Antibody Fv design against a Runella zeae DUF4174 protein

The target is a DUF4174 domain-containing protein from Runella zeae, possibly a single domain of it: MMIYLAWAALLLGETSLTEKLQNLTWKKRVVVIYSPHRNDAEFQLQKKLFEGFYNDFLERDLVVLEYTLANLSVEDRQVLNQRFEYNPRRFGCWLVGKDGTIKLSSYEPVNSSVLFGLIDAMPMRQAEKKKS

The starting Fv, numbered sequentially along each of VH and VL: VH: DVQLKQSGSSLVQPSQSLSVTCTVSGFSLTDYDVHWVRQSPGKGLEWLGVILAGGSTHYNAAFISRLSITKDNSKSQVFFKMNSLQARDTAIYYCARLNFGIRGGSIMDYWGQGTSVTVSS VL: DIQVTQTPSSLSASLGGKVTITCKTSQDVGNLLAWYQHKPGKGPRLLIHYASRLHPGIPSRFSGSGSGRDYSFSISNLEPEDIATYYCLQHLEKMTFGGGTKLEIK

A model of the two together, with the target as the first chain:
């Protein structure tokens, strides 16, 4: 899916994870995914599980941030460790709500339907649906 | 040790303002969000608002027109101000730290001792 | 908004006994439900988060369970120190507290 790849490339730019999260708070919901290596089976499976859901992500203001050891700064590693409690040797997937708080933490790939179900229970999502 | 210490109780006249200072220790206000919650007599707890580590604020819609939360990171202090108090605002007001690092979601893990506020009739 | 219904509003039980408190949410909150103990003159104390995870330093006689919209909290082997009001909190979004349960020990 070309739009999924465009989201990942755009959000992996020069800004730190802290700056990205601050800029996205109260604007977007965020899925952070991490794996030690890009070709790890769980990382690739997670990306495949997101394929085909571009409109569903867009409707929910949901963006994806991807991290591997190769593209982690010292600064970003500290955020993943302190805020997300990541394991640097394992896959991780986290949902961050528009209020900036973590809603889901998993060391295993997560189906998009699980993320959508949780988002759709959120009062801000319910208000968005009524207005659109 | 993580602590949040609040200014003492207050007797407030109707239509006047409430100011509560929450002084924190054992953590930095640049690393944690601070929430405000109140408990009215005979009622449960009610969320009022938050000041984020980065300094942005968000308020419960019922209070947004009269609530202001600010902080001074260097003094480790959070300032809560609520205007136009009425008798129904009589409550115990709390500050609480949000812990991002708790597995299974972020949650308020440490609370201040509370500030009892009475709005005289 | 997400409504939280906590029952019962009060309990009376014997030392060494067991009590159970329930919270029902109007939406599936994805286990983002916490339990607090509150005593007069003190701030609320976090006991359990994510429905069932005991907060560090909390005795194992406190427990939580549930999923979806239905959550339970139990205290086993009741001690005098457990006299308090207990609250649940959904923390999916726009946090909502339960009405509280006042526990007395006879």
């Amino acid at each position: 899916m070309m739009i999924y790849l465009a989201w990942a490339a755009l959000l992996l730019g020069e800004t730190s994870l802290t700056e990205k999260l601050q800029n996205l708070t109260w604007k977007k919901r965020v899925v952070v995914i991490y794996s030690p290596h890009r070709n790890d089976a769980e990382f690739q499976l997670q990306k495949k599980l997101f394929e085909g859901f571009y409109n569903d992500f867009l409707e929910r203001d949901l963006v994806v941030l991807e991290y591997t050891l190769a593209n982690l700064s010292v600064e970003d590693r500290q955020v993943l460790n302190q805020r997300f409690e990541y394991n640097p040797r394992r896959f991780g997937c986290w949902l961050v709500g528009k209020d900036g708080t973590i809603k889901l933490s998993s060391y295993e790939p997560v189906n998009s339907s699980v993320l959508f179900g949780l988002i759709d229970a959120m009062p801000m999502r319910q208000a968005e649906k009524k207005k659109s | 040790d993580v602590q949040l210490k609040q200014s003492g109780s207050s007797l407030v006249q109707p239509s006047q303002s409430l100011s509560v200072t929450c002084t924190v220790s054992g953590f930095s206000l640049t690393d944690y969000d601070v929430h405000w919650v109140r408990q009215s007599p005979g009622k449960g707890l009610e969320w009022l608002g938050v000041i984020l580590a980065g300094g942005s604020t968000h308020y419960n819609a019922a209070f947004i027109s009269r609530l202001s939360i600010t902080k001074d990171n260097s003094k480790s202090q959070v300032f809560f101000k609520m205007n136009s108090l009425q008798a129904r605002d009589t409550a115990i007001y709390y500050c609480a730290r949000l812990n991002f690092g708790i597995r299974g979601g972020s949650i308020m893990d440490y609370w201040g001792q509370g500030t009892s506020v009475t709005v005289s009739s | 908004d997400i409504q939280v219904t906590q029952t019962p509003s009060s309990l009376s039980a014997s030392l060494g006994g067991k009590v159970t408190i329930t919270c029902k949410t109007s939406q599936d909150v994805g286990n983002l439900l916490a339990w607090y103990q509150h005593k007069p003159g003190k701030g609320p104390r976090l006991l359990i988060h994510y429905a069932s995870r005991l907060h560090p330093g909390i005795p194992s006689r406190f427990s939580g369970s549930g999923s979806g919209r239905d959550y339970s909290f139990s205290i086993s082997n009741l001690e005098p120190e457990d006299i308090a009001t207990y609250y649940c909190l959904q923390h999916l979004e726009k946090m909502t507290f339960g009405g509280g349960t006042k526990l007395e020990i006879k």

All structures and binding effects here come from computation, not measurement.

As a result of VL G30→M/L92→D, much of the predicted affinity is lost. In the starting design, the first reference, VL G30 grazes target L118, while VL L92 lies against target L118, A121 and M122 and hydrogen-bonds through its backbone to K103. The candidate has no reliable pose. A carboxylate on that nonpolar patch is a plausible cause, but the two changes cannot be separated.

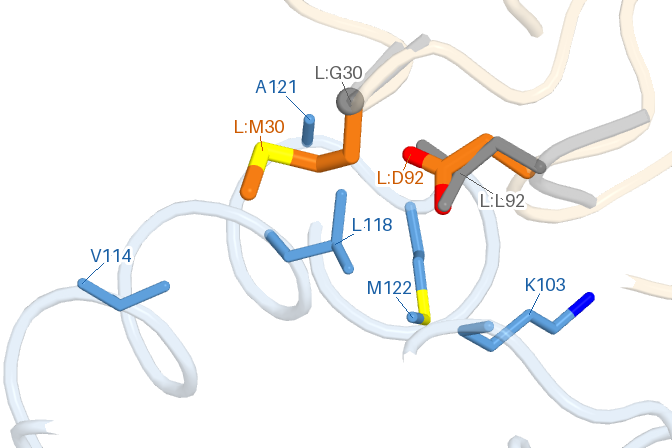
VL G30→M/L92→D laid onto the earlier pose near target K103, L118, A121 and M122, with old side chains gray, new ones orange and target residues blue. Here and below, any dashes link polar atoms that lie close in one sampled model; the discussion ignores those that don't recur across predictions.

Predicted affinity following VL H91→S turns out far lower. VL H91 only brushes target K103, yet with serine the complex cannot be placed with confidence. So slight a contact does not explain the loss; the ring may support the surrounding loops.

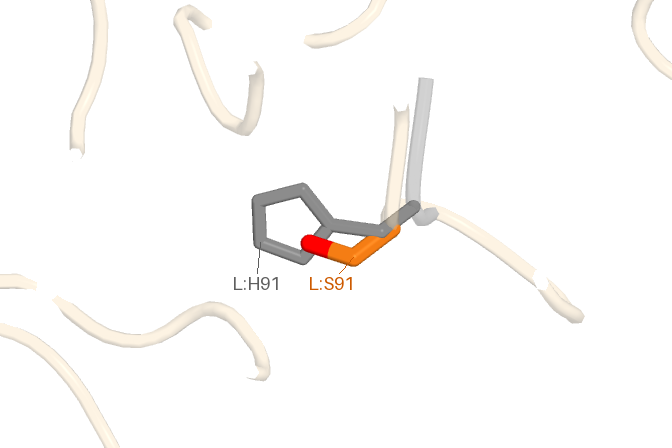
VL H91→S, with no target residue close enough to be drawn.

With VL G30→H in place, predicted binding rises. Where glycine hardly reached target L118, histidine rests against it, probably covering nonpolar helix surface that was left open. Elsewhere, VL Q27 gains a hydrogen bond to the target A121 backbone, and VH G101 a backbone-to-backbone bond with target R83. VL E93 also comes near the like-charged target D99. This candidate becomes the reference.

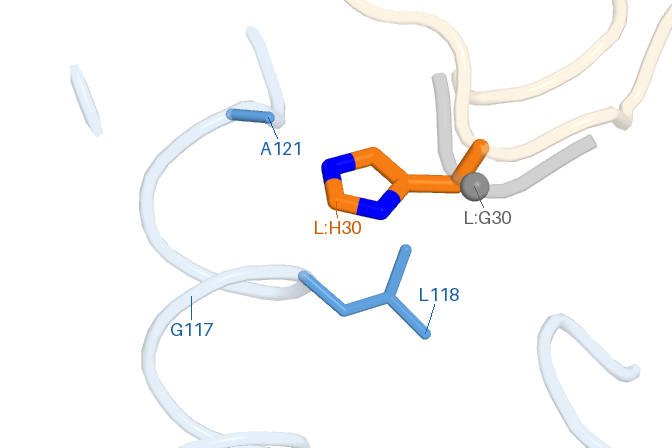
VL G30→H beside target G117, L118 and A121.

The next entry, VH G101→L, is a predicted regression from the reference. The backbone bond to target R83 disappears, and leucine offers only a glancing contact with target E85. VH R103 also leaves target Y107, and moving VL E93 away from target D99 does not compensate. This CDR-H3 position may need glycine's conformational freedom.

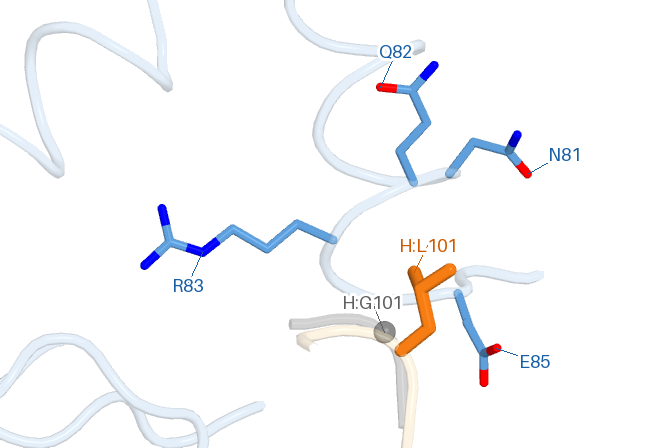
VH G101→L near target Q82, R83 and E85.

If the binder acquires VH L52→R/F100→L, the complex is expected to be much less stable. In the reference, VH L52 sits against target T25 and VH F100 against target R83; the candidate yields no dependable pose. Either the new charge or the missing aromatic ring could be responsible.

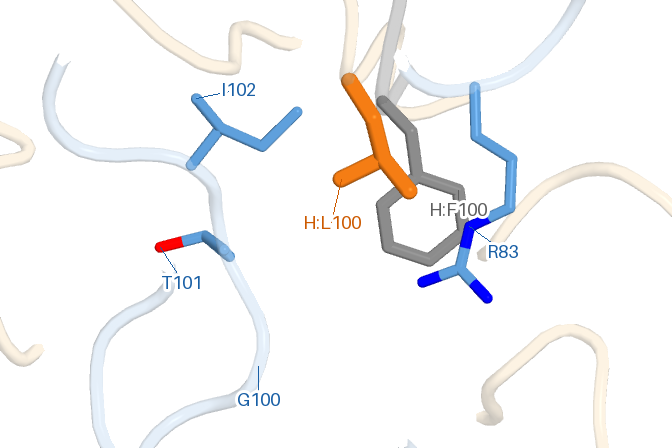
VH F100→L with target R83, G100, T101 and I102.

As a result of VH G54→L/F100→H, predicted affinity is gained. VH G54 only skimmed target Q22, whereas leucine lies along helix residues T18, E19 and Q22 and makes a backbone hydrogen bond to Q22. Neighboring VH L52 now meets target Q22 too. At VH 100, histidine keeps phenylalanine's contact with target R83. Neither change can be credited alone, and both carry forward in the new reference.

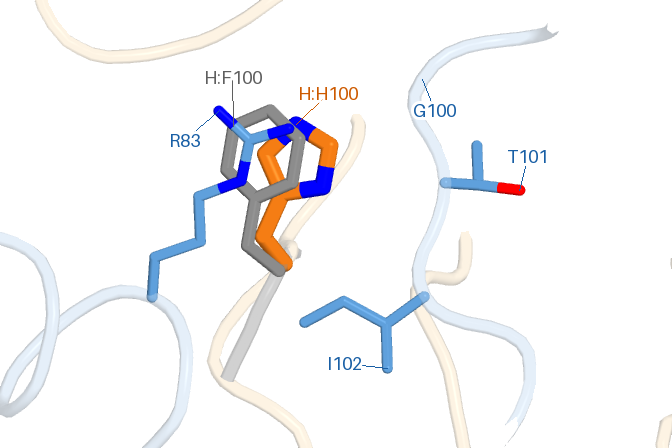
VH F100→H with target R83, G100, T101 and I102.

Modelled affinity following VL L92→F turns out lower. Phenylalanine keeps the backbone bond to target K103 and the contact with M122, and trades A121 for side-chain contact with K103 and L118. The pose shifts: VH L52 moves from target Q22 to W26, VH L54 from target T18 to N23, and VH H100 reaches target G100. VH S106 loses its backbone-to-backbone bond with target I102. The ring seems too bulky to fit without displacing the rest of the Fv.

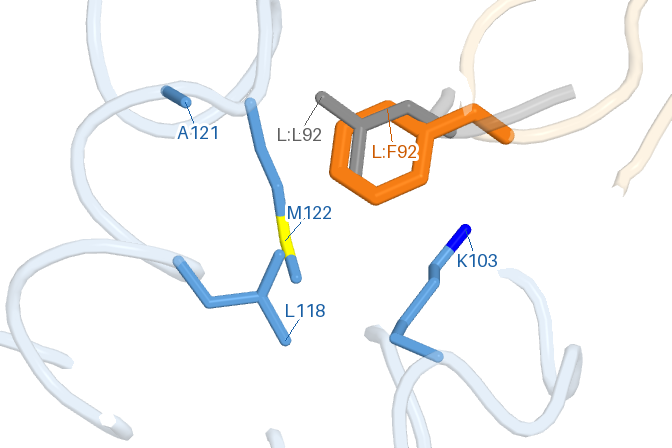
VL L92→F among target K103, L118, A121 and M122.

With VH L52→Y/S56→L in place, predicted binding stays about level. Tyrosine keeps the contact with target T25, gives up Q22, and hydrogen-bonds to target W26 and the D99 backbone. At VH 56, serine's hydrogen bond to target Q22 gives way to leucine leaning on T25. Gains and losses may cancel, and the reference stands.

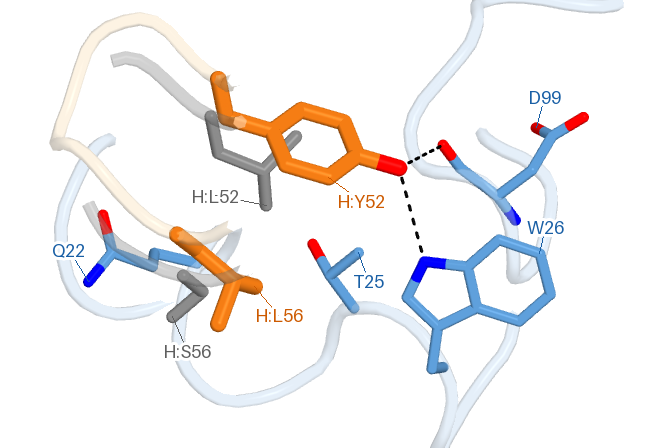
VH L52→Y/S56→L near target Q22, T25, W26 and D99.

VH G101→L, now entered on the current reference, is computed to be a step back. Here glycine has only faint contacts with target Q82, R83 and E85, and leucine retains just a faint one with R83. With no hydrogen bond to lose this time, the contacts explain little, and loop geometry is the likelier reason.

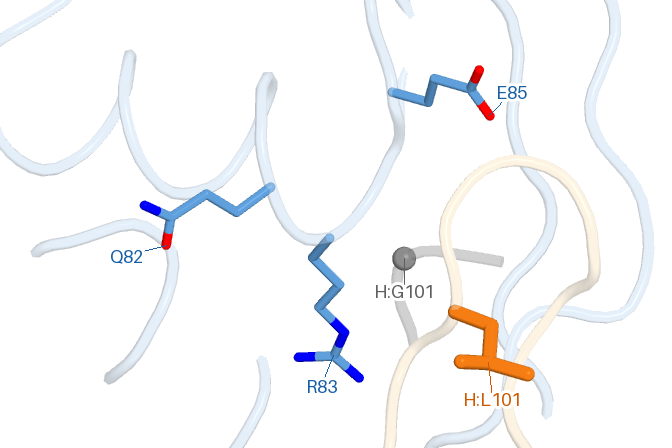
VH G101→L beside target Q82, R83 and E85.

Assuming the binder acquires VH H58→F/G101→A, the modelled complex will be less stable. VH H58 both rests on target W26 and hydrogen-bonds to it; phenylalanine touches W26 and T25 but cannot make that bond. Alanine at VH 101 settles against target E85, which glycine only skirted. The lost bond, the lost glycine or both may account for the decline.

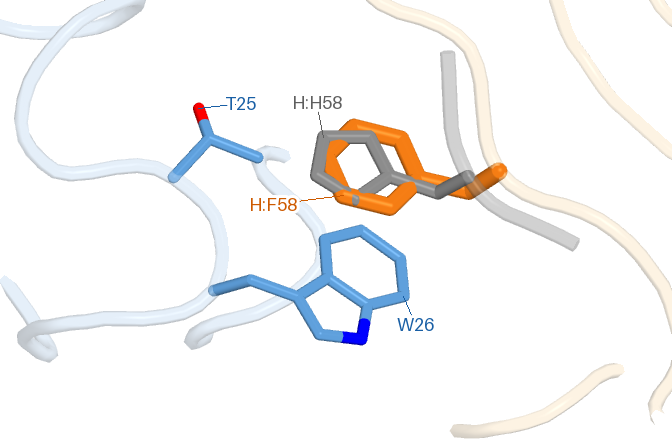
VH H58→F beside target T25 and W26.

As a result of VH H100→L, predicted affinity drops sharply. Leucine touches target R83 just as histidine does, so the contact partner alone is no explanation. A flat aromatic ring may suit the arginine's planar guanidinium group better than a branched aliphatic chain. This change could also have contributed to the earlier loss with VH L52→R/F100→L.

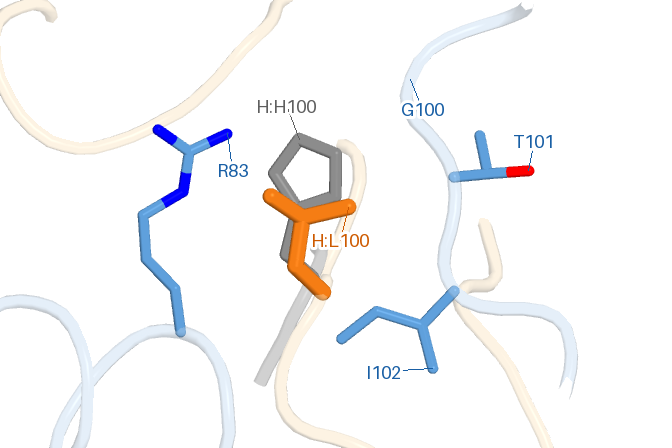
VH H100→L with target R83, G100, T101 and I102.

Computed affinity following VH S56→G is essentially unchanged. The serine's hydrogen bond to target Q22 goes, leaving a marginal contact. That bond appears to be worth little, perhaps because water satisfies these polar groups equally well. The reference keeps serine.

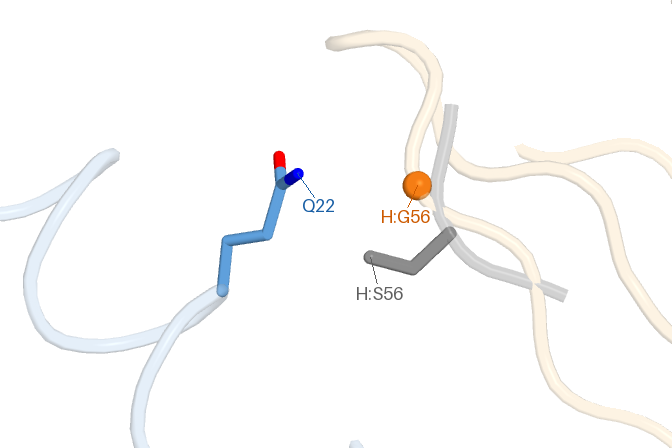
VH S56→G beside target Q22.

With VH G104→S/VL E93→N in place, predicted binding falls steeply. VH G104 is only just in reach of target S105, but VL E93 runs along target M122, P123 and M124 and hydrogen-bonds to the M124 backbone. No trustworthy pose remains. The shorter, neutral asparagine may miss those contacts, or serine may disturb CDR-H3; the pair does not say which.

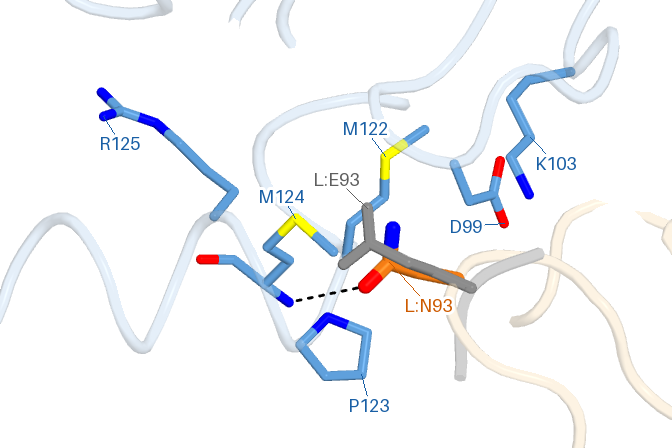
VL E93→N near target M122, P123, M124 and R125.

The entry VH L54→G/S56→N shows no real predicted change from the reference, which is kept. VH 54 gives up its contacts along target T18, E19 and Q22 and its backbone bond, and VH 56 loses its hydrogen bond; both now merely graze Q22. VH L52 loses target Q22 as well. This helix seems to contribute little, which hints that VH F100→H drove the earlier gain, although the added asparagine prevents a clean comparison.

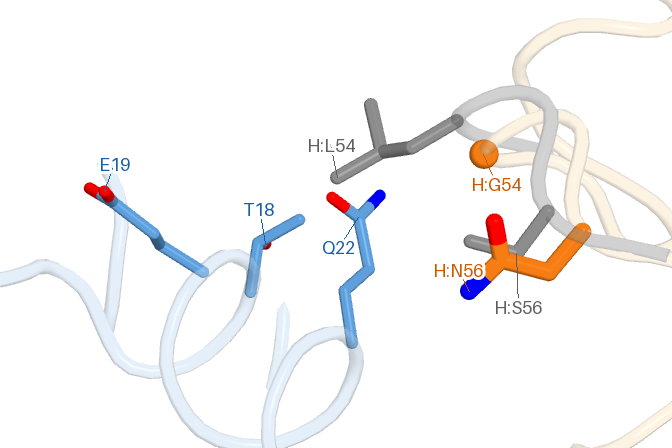
VH L54→G/S56→N near target T18, E19 and Q22.

Should the binder acquire VH L52→V, the complex is predicted to be less stable. Leucine spans target Q22 and T25, while valine reaches neither and only brushes W26. Since tyrosine keeps T25 and is tolerated alongside VH S56→L, reaching T25 is probably what matters.

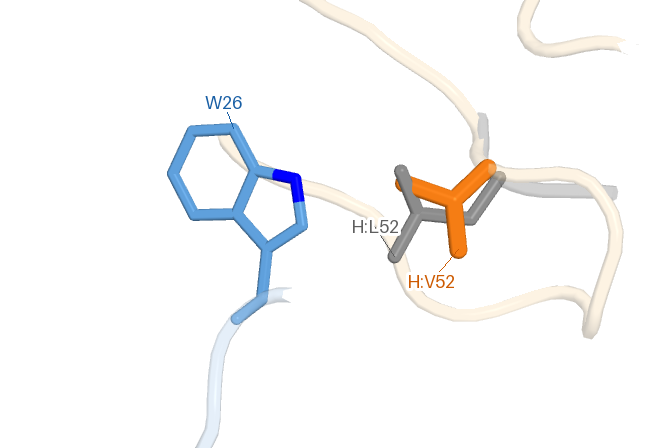
VH L52→V near target W26, with the old binder laid onto the new pose.

As a result of VH H100→N, predicted affinity is lost. Asparagine still contacts target R83, and VL Q27 gains a hydrogen bond to target Q126, without making up the difference. Both polar asparagine and nonpolar leucine fall short of histidine, suggesting that the ring counts for more than polarity.

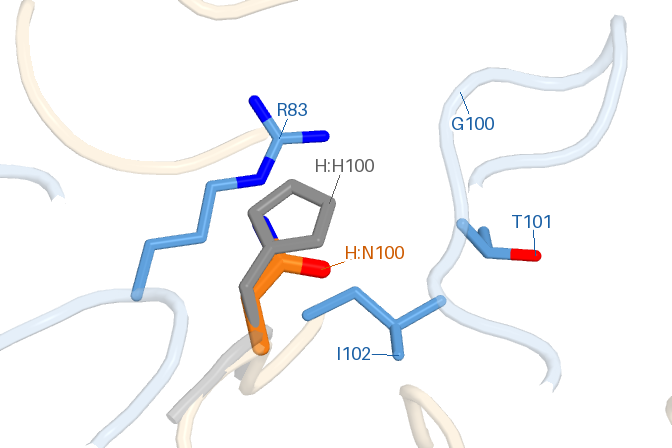
VH H100→N with target R83, G100, T101 and I102.

The best design carries VL G30→H and VH G54→L/F100→H. It is predicted to bind better than the start, with a confidently modelled interface.

Its sequence is: VH: DVQLKQSGSSLVQPSQSLSVTCTVSGFSLTDYDVHWVRQSPGKGLEWLGVILALGSTHYNAAFISRLSITKDNSKSQVFFKMNSLQARDTAIYYCARLNHGIRGGSIMDYWGQGTSVTVSS VL: DIQVTQTPSSLSASLGGKVTITCKTSQDVHNLLAWYQHKPGKGPRLLIHYASRLHPGIPSRFSGSGSGRDYSFSISNLEPEDIATYYCLQHLEKMTFGGGTKLEIK

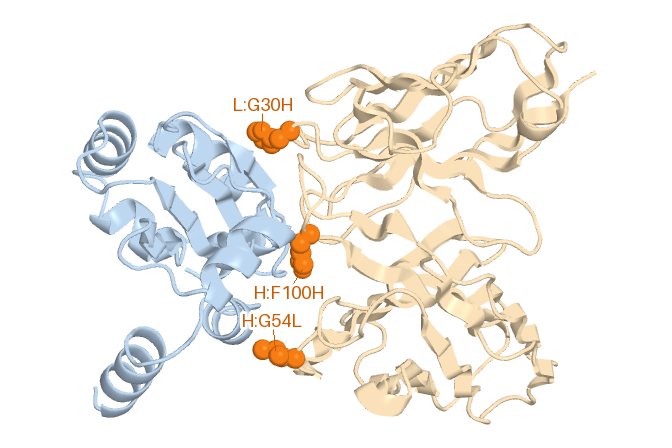
The whole final complex, target pale blue and binder pale orange, with side chains that differ from the start as orange spheres.

The predictions favor a binder that covers the target's L118 to M124 stretch with VL: histidine at VL 30 against L118, leucine at VL 92 against A121 and M122, and glutamate retained at VL 93 for the M124 backbone, though that position was only changed in a pair. VL H91 is best kept despite its slight contact.

In VH, they favor an aromatic ring at 100 against target R83, with histidine in the best design, and glycine at 101. Target T25 and W26 appear to suit an uncharged side chain with enough reach at VH 52 and, less certainly, a hydrogen-bonding ring at VH 58. VH 54 and 56 look permissive. The changes to avoid are a bulky ring at VL 92, serine at VL 91, valine at VH 52, leucine or asparagine at VH 100 and leucine at VH 101. Charges at VL 92 and VH 52 are also suspect, though each was tried only alongside another change.